The surface covered by the binder lay on a Halobacterial output domain-containing protein from Halobaculum. It ran from a helical stretch, through a polar loop, into a β-strand, and it mixed valines and aromatic residues with serines, threonines and aspartates. The binder was a nanobody (VHH) of 123 residues.

Target sequence: MSPNTIHRIVSAVADKKGVPPEQLDPRLGEVVDPDSLTTVFKNTSGYVTFDYDGYTVTVGDDGTVDVERYR

Starting nanobody: QWQLVESGGGLVQAGGSLRLSCTASGFDEPNMMYGWYRQTAGNEREWVAFIIGDAISAYADSVKGRFTISRDNAKNTVYLQMNSLKPEDTAVYYCAAQNKRWTEPMIDFTVYWGQGTPVTVSS

A model of the two together, with the target as the first chain:
């Protein structure tokens, strides 16, 4: 996983909310452990999913980020 | 002292579903991480899914969209819901527990294994 994947997650959620990334509340690190995300993706072929701020975030092993509002 | 008890394996037709369960007891670590691996004869164990806490789920690409891992903390039980099963899903499925956070697997990594529960998917 590229070192910019965390940045991509924050940017994708911020875009969905219509706010700048620095105005996200809660911040990503308050909801998920960023080191856990990074380690899980390091050298594995797979994907990770988690809930963040009313969205389901899915991150592929290529760094692709998908954000969908969950019910 | 510790236990990992798997159940839910069996024989199922392709396209069918099974739910595996793993009940954990006797672990002192509040940050135990749980997951599922599977193994076919003559091959290495293959990672299937992990759950970190009850918020982060991770899956191998081979089970994308078909398997869901979940955790019931009140029962200290981890589930693997397996849908749209294929013959290539045939394996012995092992529950795994790790006494370190996933973020530090290379520094101090211990995996505790269940006995395994066989799953056979017939075509």
């Amino acid at each position: 996983m590229s070192p910019n994947t965390i940045h991509r997650i924050v940017s994708a959620v911020a875009d969905k909310k219509g706010v700048p990334p620095e105005q996200l509340d809660p911040r990503l690190g308050e909801v998920v452990d960023p080191d856990s995300l990074t380690t899980v993706f390091k050298n594995t072929s797979g994907y990770v999913t988690f809930d963040y701020d009313g969205y389901t975030v899915t991150v592929g092993d290529d760094g692709t980020v998908d954000v969908e509002r969950y019910r | 002292q510790w236990q990992l008890v798997e159940s839910g394996g069996g024989l199922v037709q392709a396209g069918g579903s099974l739910r595996l369960s793993c009940t954990a007891s006797g672990f002192d670590e509040p940050n135990m991480m749980y997951g599922w691996y599977r193994q076919t004869a003559g091959n290495e164990r293959e990672w299937v899914a992990f759950i970190i806490g009850d918020a982060i789920s991770a899956y191998a690409d081979s089970v994308k969209g078909r398997f869901t891992i979940s955790r019931d903390n009140a029962k200290n039980t981890v589930y693997l819901q397996m849908n749209s099963l294929k013959p290539e899903d045939t394996a012995v499925y092992y529950c795994a527990a790790q006494n370190k956070r996933w973020t530090e697997p290379m520094i101090d990594f211990t995996v505790y294994w269940g006995q395994g529960t066989p799953v056979t998917v017939s075509s």

At each step a script mutated the best design so far, the incumbent, and the variant was compared with it. Every structure, gain, loss and tie described here was computed rather than measured. Residues are numbered sequentially along each chain, not by an antibody scheme.

## Step 1: Thr103 to Leu

Benchmarked against the starting design, the variant with Thr103 to Leu in CDR3 ranked about equally for predicted binding. The starting nanobody could not be placed reliably on the target, so the threonine had no contacts to compare. The leucine only grazed target Asn43 in the polar loop, and the mutation was not kept.

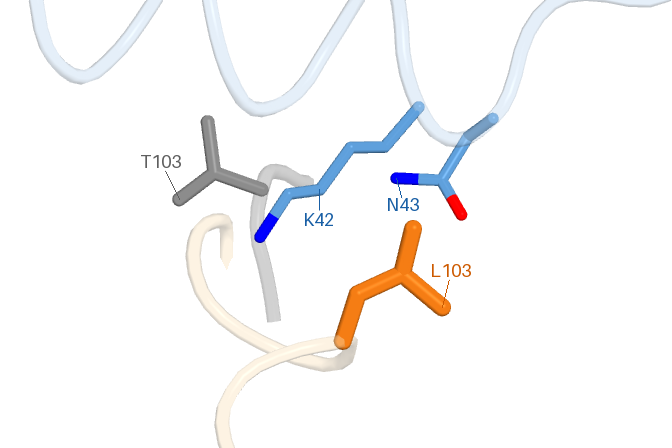
Thr103 to Leu near target Lys42 and Asn43, with the old binder laid onto the new pose, the old side chain in gray, the new one in orange and target residues in blue. Throughout, dashed lines are the polar contacts of just the one model drawn; the text counts only contacts that most of the models share.

## Step 2: Ile52 to Asn

Of the incumbent and the variant with Ile52 to Asn in CDR2, the better predicted binder was the incumbent. The mutation exchanged a hydrophobic side chain for a polar amide, but neither design had a dependable binding mode, so contacts could not explain the loss.

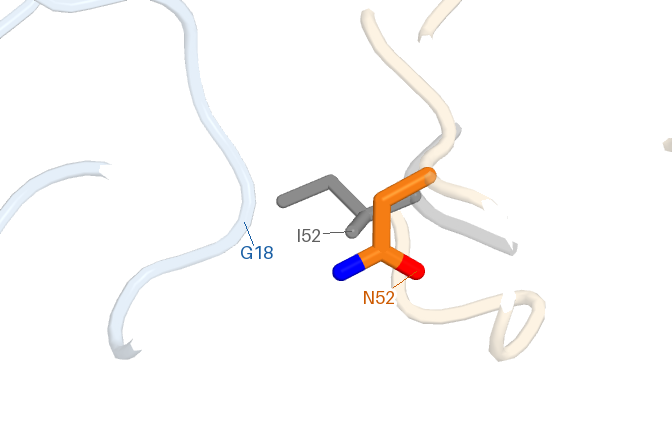
Ile52 to Asn with target Gly18, the old binder superimposed on the new pose.

## Step 3: Positions 52, 55, 101 and 105

With Ile52 to Gln and Ala55 to Ser in CDR2, and Arg101 to Lys and Pro105 to Ser in CDR3, one would have expected the variant to bind about as tightly as the incumbent. Binder Ser55 rested against target Asp51 at the end of the strand, while the other new residues found no lasting partner. The starting design, whose own contacts were undefined, remained the incumbent.

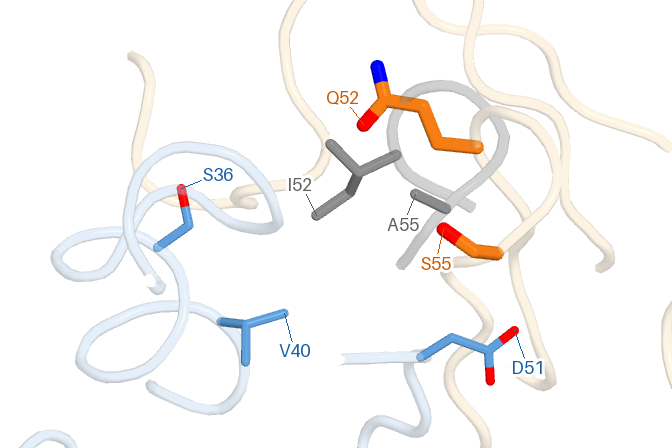
Ala55 to Ser and Ile52 to Gln, with target Ser36, Val40 and Asp51.

## Step 4: Ala55 to Thr and Met106 to Gly

Ala55 to Thr in CDR2, together with Met106 to Gly in CDR3, strengthened predicted binding. The nanobody now had a defined position, with its Thr55 lightly touching target Thr49, Phe50 and Asp51, and its Gly106 making no consistent contact. A β-branched threonine suits an extended backbone, and glycine may have let CDR3 turn more freely, but the two effects were not separated. Both mutations were carried forward.

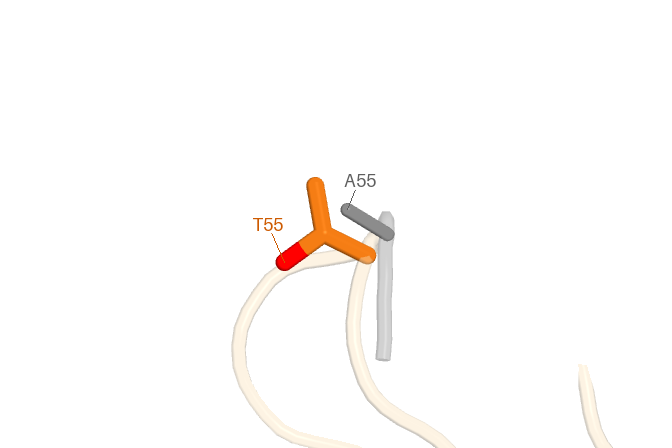
Ala55 to Thr, with no target residue near enough to be drawn.

## Step 5: Positions 32, 57, 100 and 102

This step combined Met32 to Ser in CDR1, Ser57 to Leu in CDR2, and Lys100 to Glu and Trp102 to Lys in CDR3. Set against the incumbent, the variant ranked lower for predicted binding and was discarded.

In the incumbent, binder Ser57 formed a backbone-to-backbone hydrogen bond with target Thr49. Binder Lys100 made a backbone hydrogen bond to target Thr39, on which binder Trp102 also leaned, whereas binder Met32 had no regular partner. The variant could no longer be placed reliably. Trading an aromatic ring for a charge beside the helix may have contributed, although any of the mutations could have been responsible.

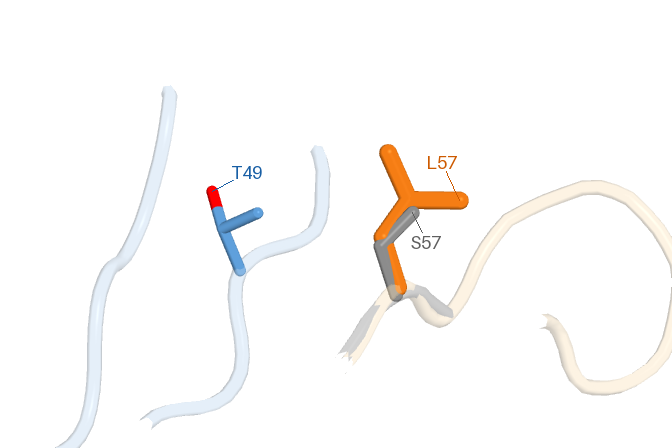
Ser57 to Leu beside target Thr49.

## Step 6: Ala58 to Trp and Lys100 to Gln

Between the incumbent and the variant with Ala58 to Trp in CDR2 and Lys100 to Gln in CDR3, the better predicted binder was by far the incumbent. Binder Ala58 had sat against target Val48, and binder Lys100 had made its backbone hydrogen bond to target Thr39, but the variant had no well-defined position. An indole plausibly could not fit where a methyl group had met the strand, though the glutamine could not be ruled out as a cause.

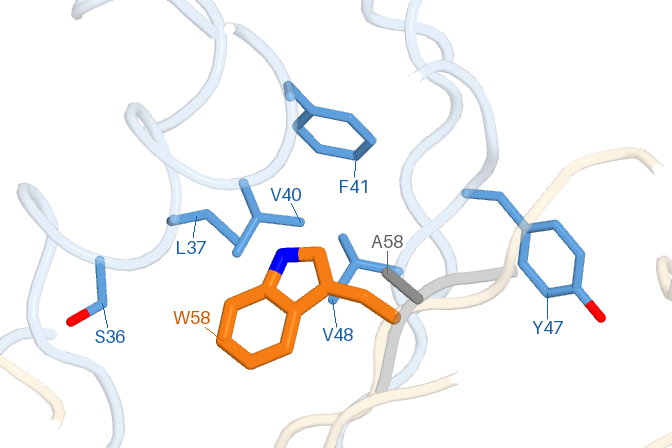
Ala58 to Trp among target Ser36, Leu37, Val40, Phe41, Tyr47 and Val48.

## Step 7: Pro105 to Val and Thr110 to Met

One would have expected the variant with Pro105 to Val and Thr110 to Met, both in CDR3, to bind more tightly than the incumbent. Neither position touched the target consistently before or after, yet the interface shifted. Framework Trp47 of the binder came to lie against target Phe41, while binder Ile52 left target Ser36 and binder Trp102 left target Thr39. The benefit was probably indirect, perhaps through a reshaped CDR3 that allowed the aromatic rings to meet. Both mutations were kept.

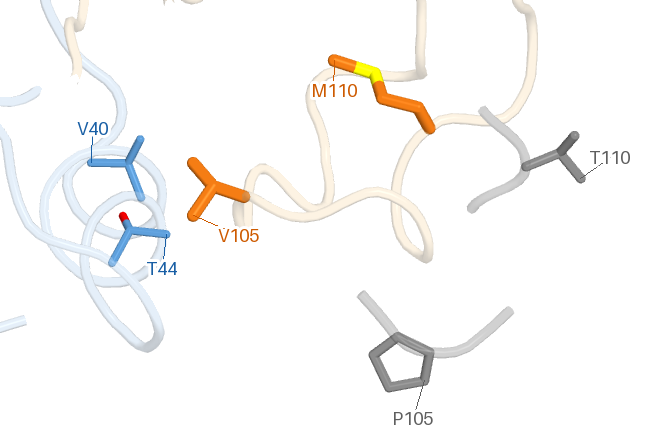
Pro105 to Val and Thr110 to Met with target Val40 and Thr44, the old binder laid onto the new pose.

## Step 8: Positions 55, 57, 58 and 105

Thr55 to Ser, Ser57 to Lys and Ala58 to Val in CDR2, with Val105 to His in CDR3, weakened modelled binding and were not adopted. Binder residue 55 kept its light contact with the strand, residue 57 its backbone bond to target Thr49, and residue 105 still lacked a steady partner. Binder Val58 pressed on target Val40 and Val48, which the alanine had by then only brushed, along with target Tyr47. As in step 6, a larger residue at position 58 accompanied a loss, suggesting limited room, but neither step isolated that change.

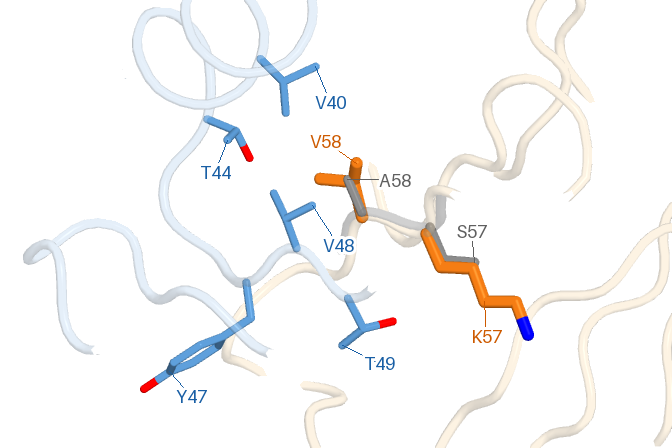
Ala58 to Val and Ser57 to Lys, with target Val40, Thr44, Tyr47, Val48 and Thr49.

## Step 9: Positions 28, 57, 103 and 107

The mutations were Asp28 to Thr in CDR1, Ser57 to Lys in CDR2, and Thr103 to Leu and Ile107 to Pro in CDR3. Benchmarked against the incumbent, the variant ranked far higher for predicted binding, and all four were carried forward.

Binder Thr103 had rested on target Ser36. Leucine preserved that contact and added a backbone hydrogen bond to target Thr39 and a backbone-to-backbone bond with target Val40. Binder Lys57 retained the main-chain bond to target Thr49, while binder positions 28 and 107 remained without stable contacts. Elsewhere, binder Thr55 settled onto target Asp51, the backbone of binder Asp61 paired with that of target Ser45, and binder Glu104 hydrogen-bonded to target Asn43.

The nanobody thus appeared better seated along both helix and strand. No single mutation could be credited, particularly as Thr103 to Leu had been neutral in the starting design and Ser57 to Lys had belonged to a losing set.

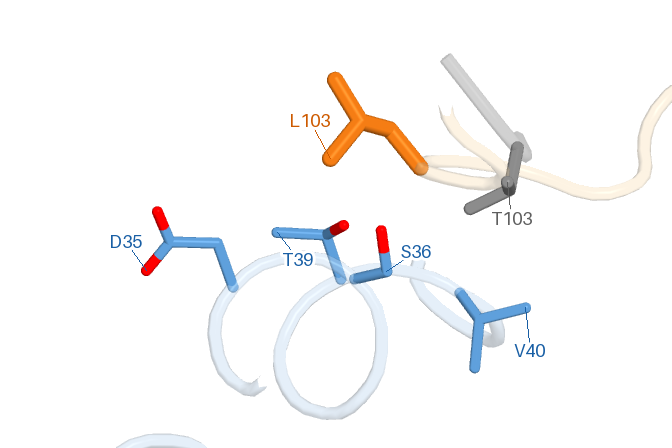
Thr103 to Leu with target Asp35, Ser36, Thr39 and Val40.

## Step 10: Ile56 to Leu

Of the incumbent and the variant with Ile56 to Leu in CDR2, the incumbent was predicted to be much the better binder. The isoleucine had lain against target Val32, and leucine reached target Val48 as well. However, binder Phe50 lost its contact with target Val40, and binder Asp61 lost both its backbone bond and its packing with target Ser45. Since the two side chains are isomers, shape was the likely cause: β-branched isoleucine may better support the extended backbone beside the target strand.

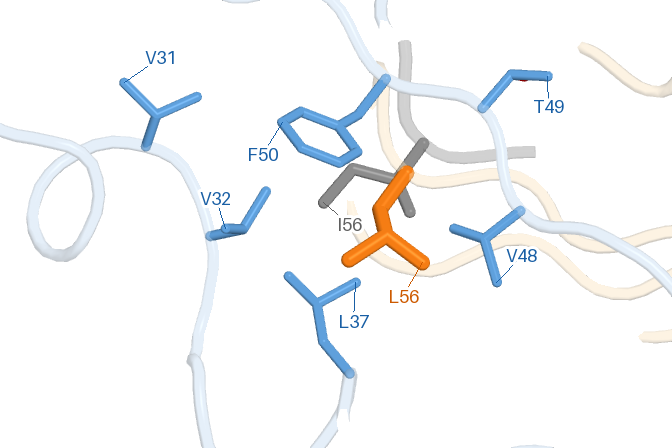
Ile56 to Leu among target Val31, Val32, Leu37, Val48, Thr49 and Phe50.

## Step 11: Ile56 to Leu and Trp102 to Ile

With Ile56 to Leu in CDR2 and Trp102 to Ile in CDR3, one would have expected far weaker binding than the incumbent's. Leucine again added target Val48 to the contact with Val32, and binder Asp61 again parted from target Ser45. Binder Trp102 had covered target Ser36, Leu37 and Val40, whereas the smaller isoleucine held none of them, and neighbouring Leu103 lost its backbone bond with target Val40. The broad indole seemed suited to this helical face, but its contribution was uncertain because Ile56 to Leu alone had already cost heavily. Neither mutation was kept.

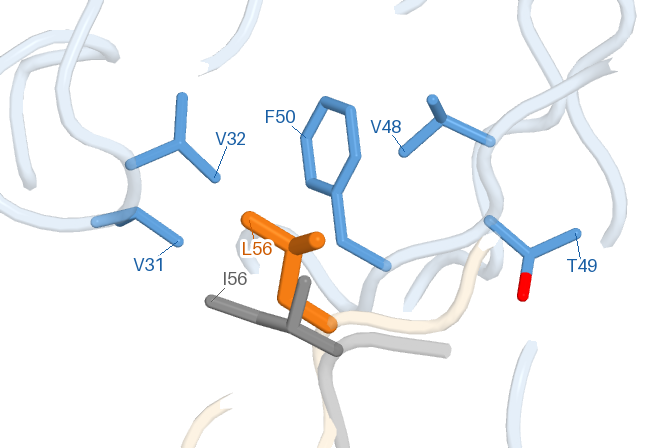
Ile56 to Leu with target Val31, Val32, Val48, Thr49 and Phe50.

## Step 12: Tyr59 to Trp

Tyr59 to Trp in CDR2 strengthened predicted binding. The tyrosine had lain against target Tyr47 and shared a backbone-to-backbone hydrogen bond with it. Tryptophan preserved both interactions and extended to target Thr49. Alternate side chains of a strand point the same way, so the larger ring probably gained by spanning these neighbours on one face. The variant became the incumbent.

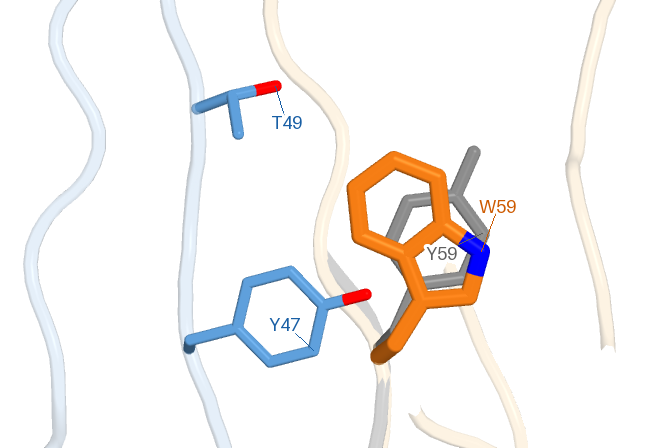
Tyr59 to Trp with target Tyr47 and Thr49.

## Step 13: Thr55 to Lys and Leu103 to Ile

Compared with the incumbent, the variant with Thr55 to Lys in CDR2 and Leu103 to Ile in CDR3 ranked lower for computed binding and was dropped. Binder Thr55 had sat on target Asp51, but lysine merely skimmed target Thr49, Phe50 and Asp51, forming no salt bridge despite its charge. Binder Leu103 had packed against target Asp35 and Ser36, with backbone hydrogen bonds to target Thr39 and Val40. Isoleucine lost those bonds and kept only glancing contact with the helix. Branching close to the backbone may have hindered the approach here, although the loss could not be assigned to either mutation.

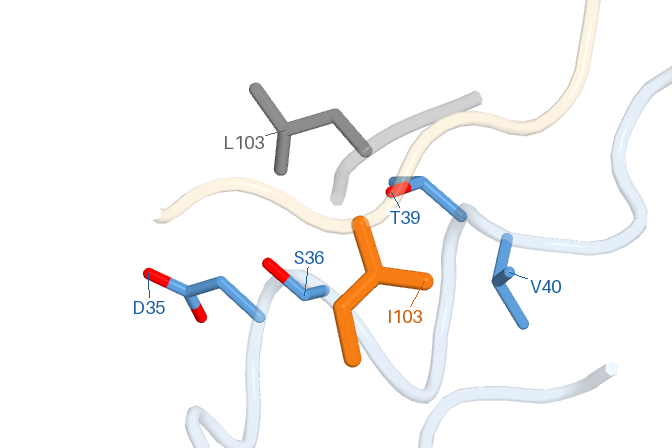
Leu103 to Ile with target Asp35, Ser36, Thr39 and Val40.

## Step 14: Ile56 to Leu alongside Trp59

Between the incumbent, now carrying Trp59, and its Ile56 to Leu variant, the better predicted binder was the incumbent. Leucine kept the isoleucine's contact with target Val32 and added target Phe50, with nothing lost elsewhere. The contacts therefore did not explain the result, though it agreed with a preference for the shape of isoleucine at this position.

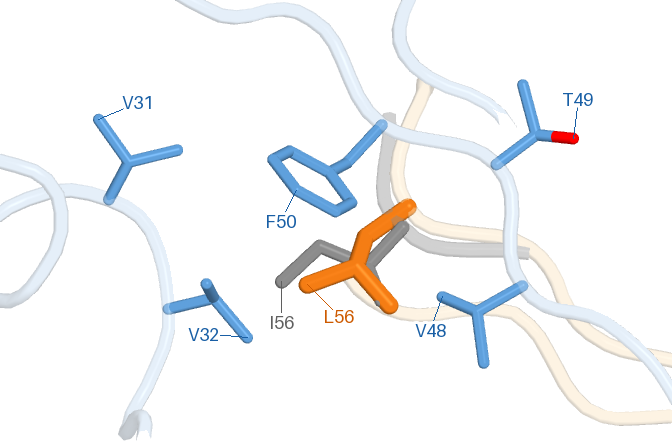
Ile56 to Leu near target Val31, Val32, Val48, Thr49 and Phe50.

## Step 15: Gly53 to Thr

One would have expected the variant with Gly53 to Thr in CDR2 to bind far more weakly than the incumbent. Neither residue engaged the target steadily, and the only change was a new contact between binder Ile56 and target Phe50, which did not account for the loss. Glycine may have allowed a turn in CDR2 that threonine could not readily adopt, and it was retained.

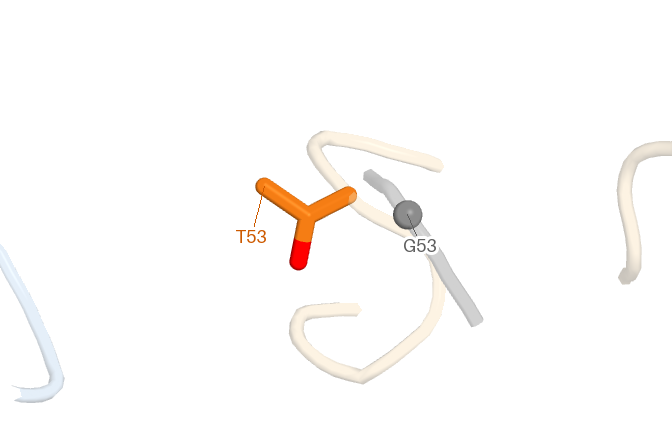
Gly53 to Thr, with no target residue close enough to appear.

## Step 16: Glu104 to Tyr

Glu104 to Tyr in CDR3 greatly weakened predicted binding and was rejected. In the incumbent, the glutamate lightly touched target Val40, Lys42 and Asn43, whereas tyrosine brushed target Thr39 and Val40. Such marginal contacts explained little of so large a loss. A carboxylate may have suited the lysine and asparagine of the target loop better than a bulky ring, as the hydrogen bond seen in step 9 suggested.

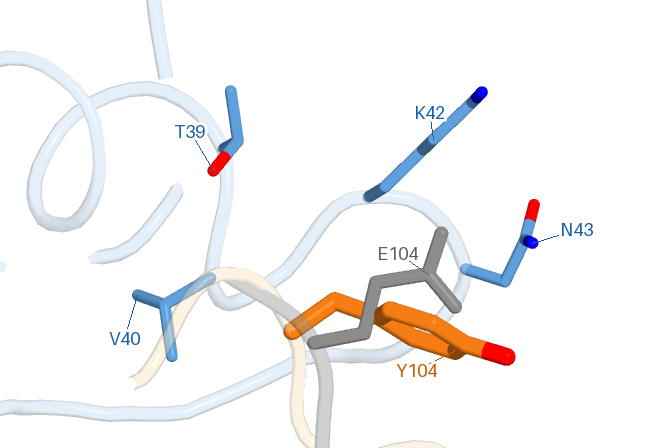
Glu104 to Tyr with target Thr39, Val40, Lys42 and Asn43.

## The final design and the target's preferences

The best design was the variant from step 12, which ranked far above the start for predicted binding and had a confidently modelled interface. It carried Asp28 to Thr, Ala55 to Thr, Ser57 to Lys, Tyr59 to Trp, Thr103 to Leu, Pro105 to Val, Met106 to Gly, Ile107 to Pro and Thr110 to Met.

Final nanobody: QWQLVESGGGLVQAGGSLRLSCTASGFTEPNMMYGWYRQTAGNEREWVAFIIGDTIKAWADSVKGRFTISRDNAKNTVYLQMNSLKPEDTAVYYCAAQNKRWLEVGPDFMVYWGQGTPVTVSS

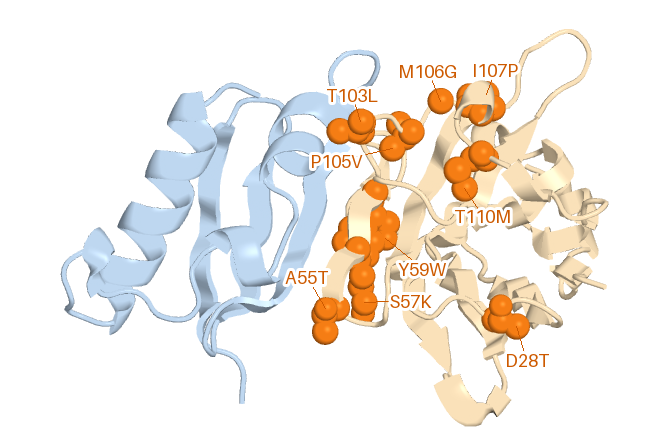
The whole final complex, with the target in pale blue, the binder in pale orange and the side chains that differ from the start as orange spheres.

Along the target strand and adjoining loop, the predictions favored backbone pairing, joining binder Lys57, Trp59 and Asp61 to target Thr49, Tyr47 and Ser45, respectively. Single mutations supported isoleucine at binder position 56, against target Val32, and a large aromatic ring at 59, across target Tyr47 and Thr49. Combined mutations pointed less firmly to threonine at binder position 55 and a small residue at 58. Binder Trp47 and Phe50 supplied aromatic cover for target Phe41 and Val40. Binder Asp61 lay near the target's own Asp61, a possible repulsion that went untested.

Along the helix, the favored design placed a broad aromatic residue at binder position 102 and a leucine with a hydrogen-bonded backbone at 103, while binder Arg101 formed salt bridges with target Asp33 and Asp35. The predictions also favored keeping the binder's Gly53 and Glu104, despite their scant contact. They argued most directly against threonine at binder position 53, leucine at 56 and tyrosine at 104, and more tentatively against added bulk at 58, loss of the ring at 102 and isoleucine at 103.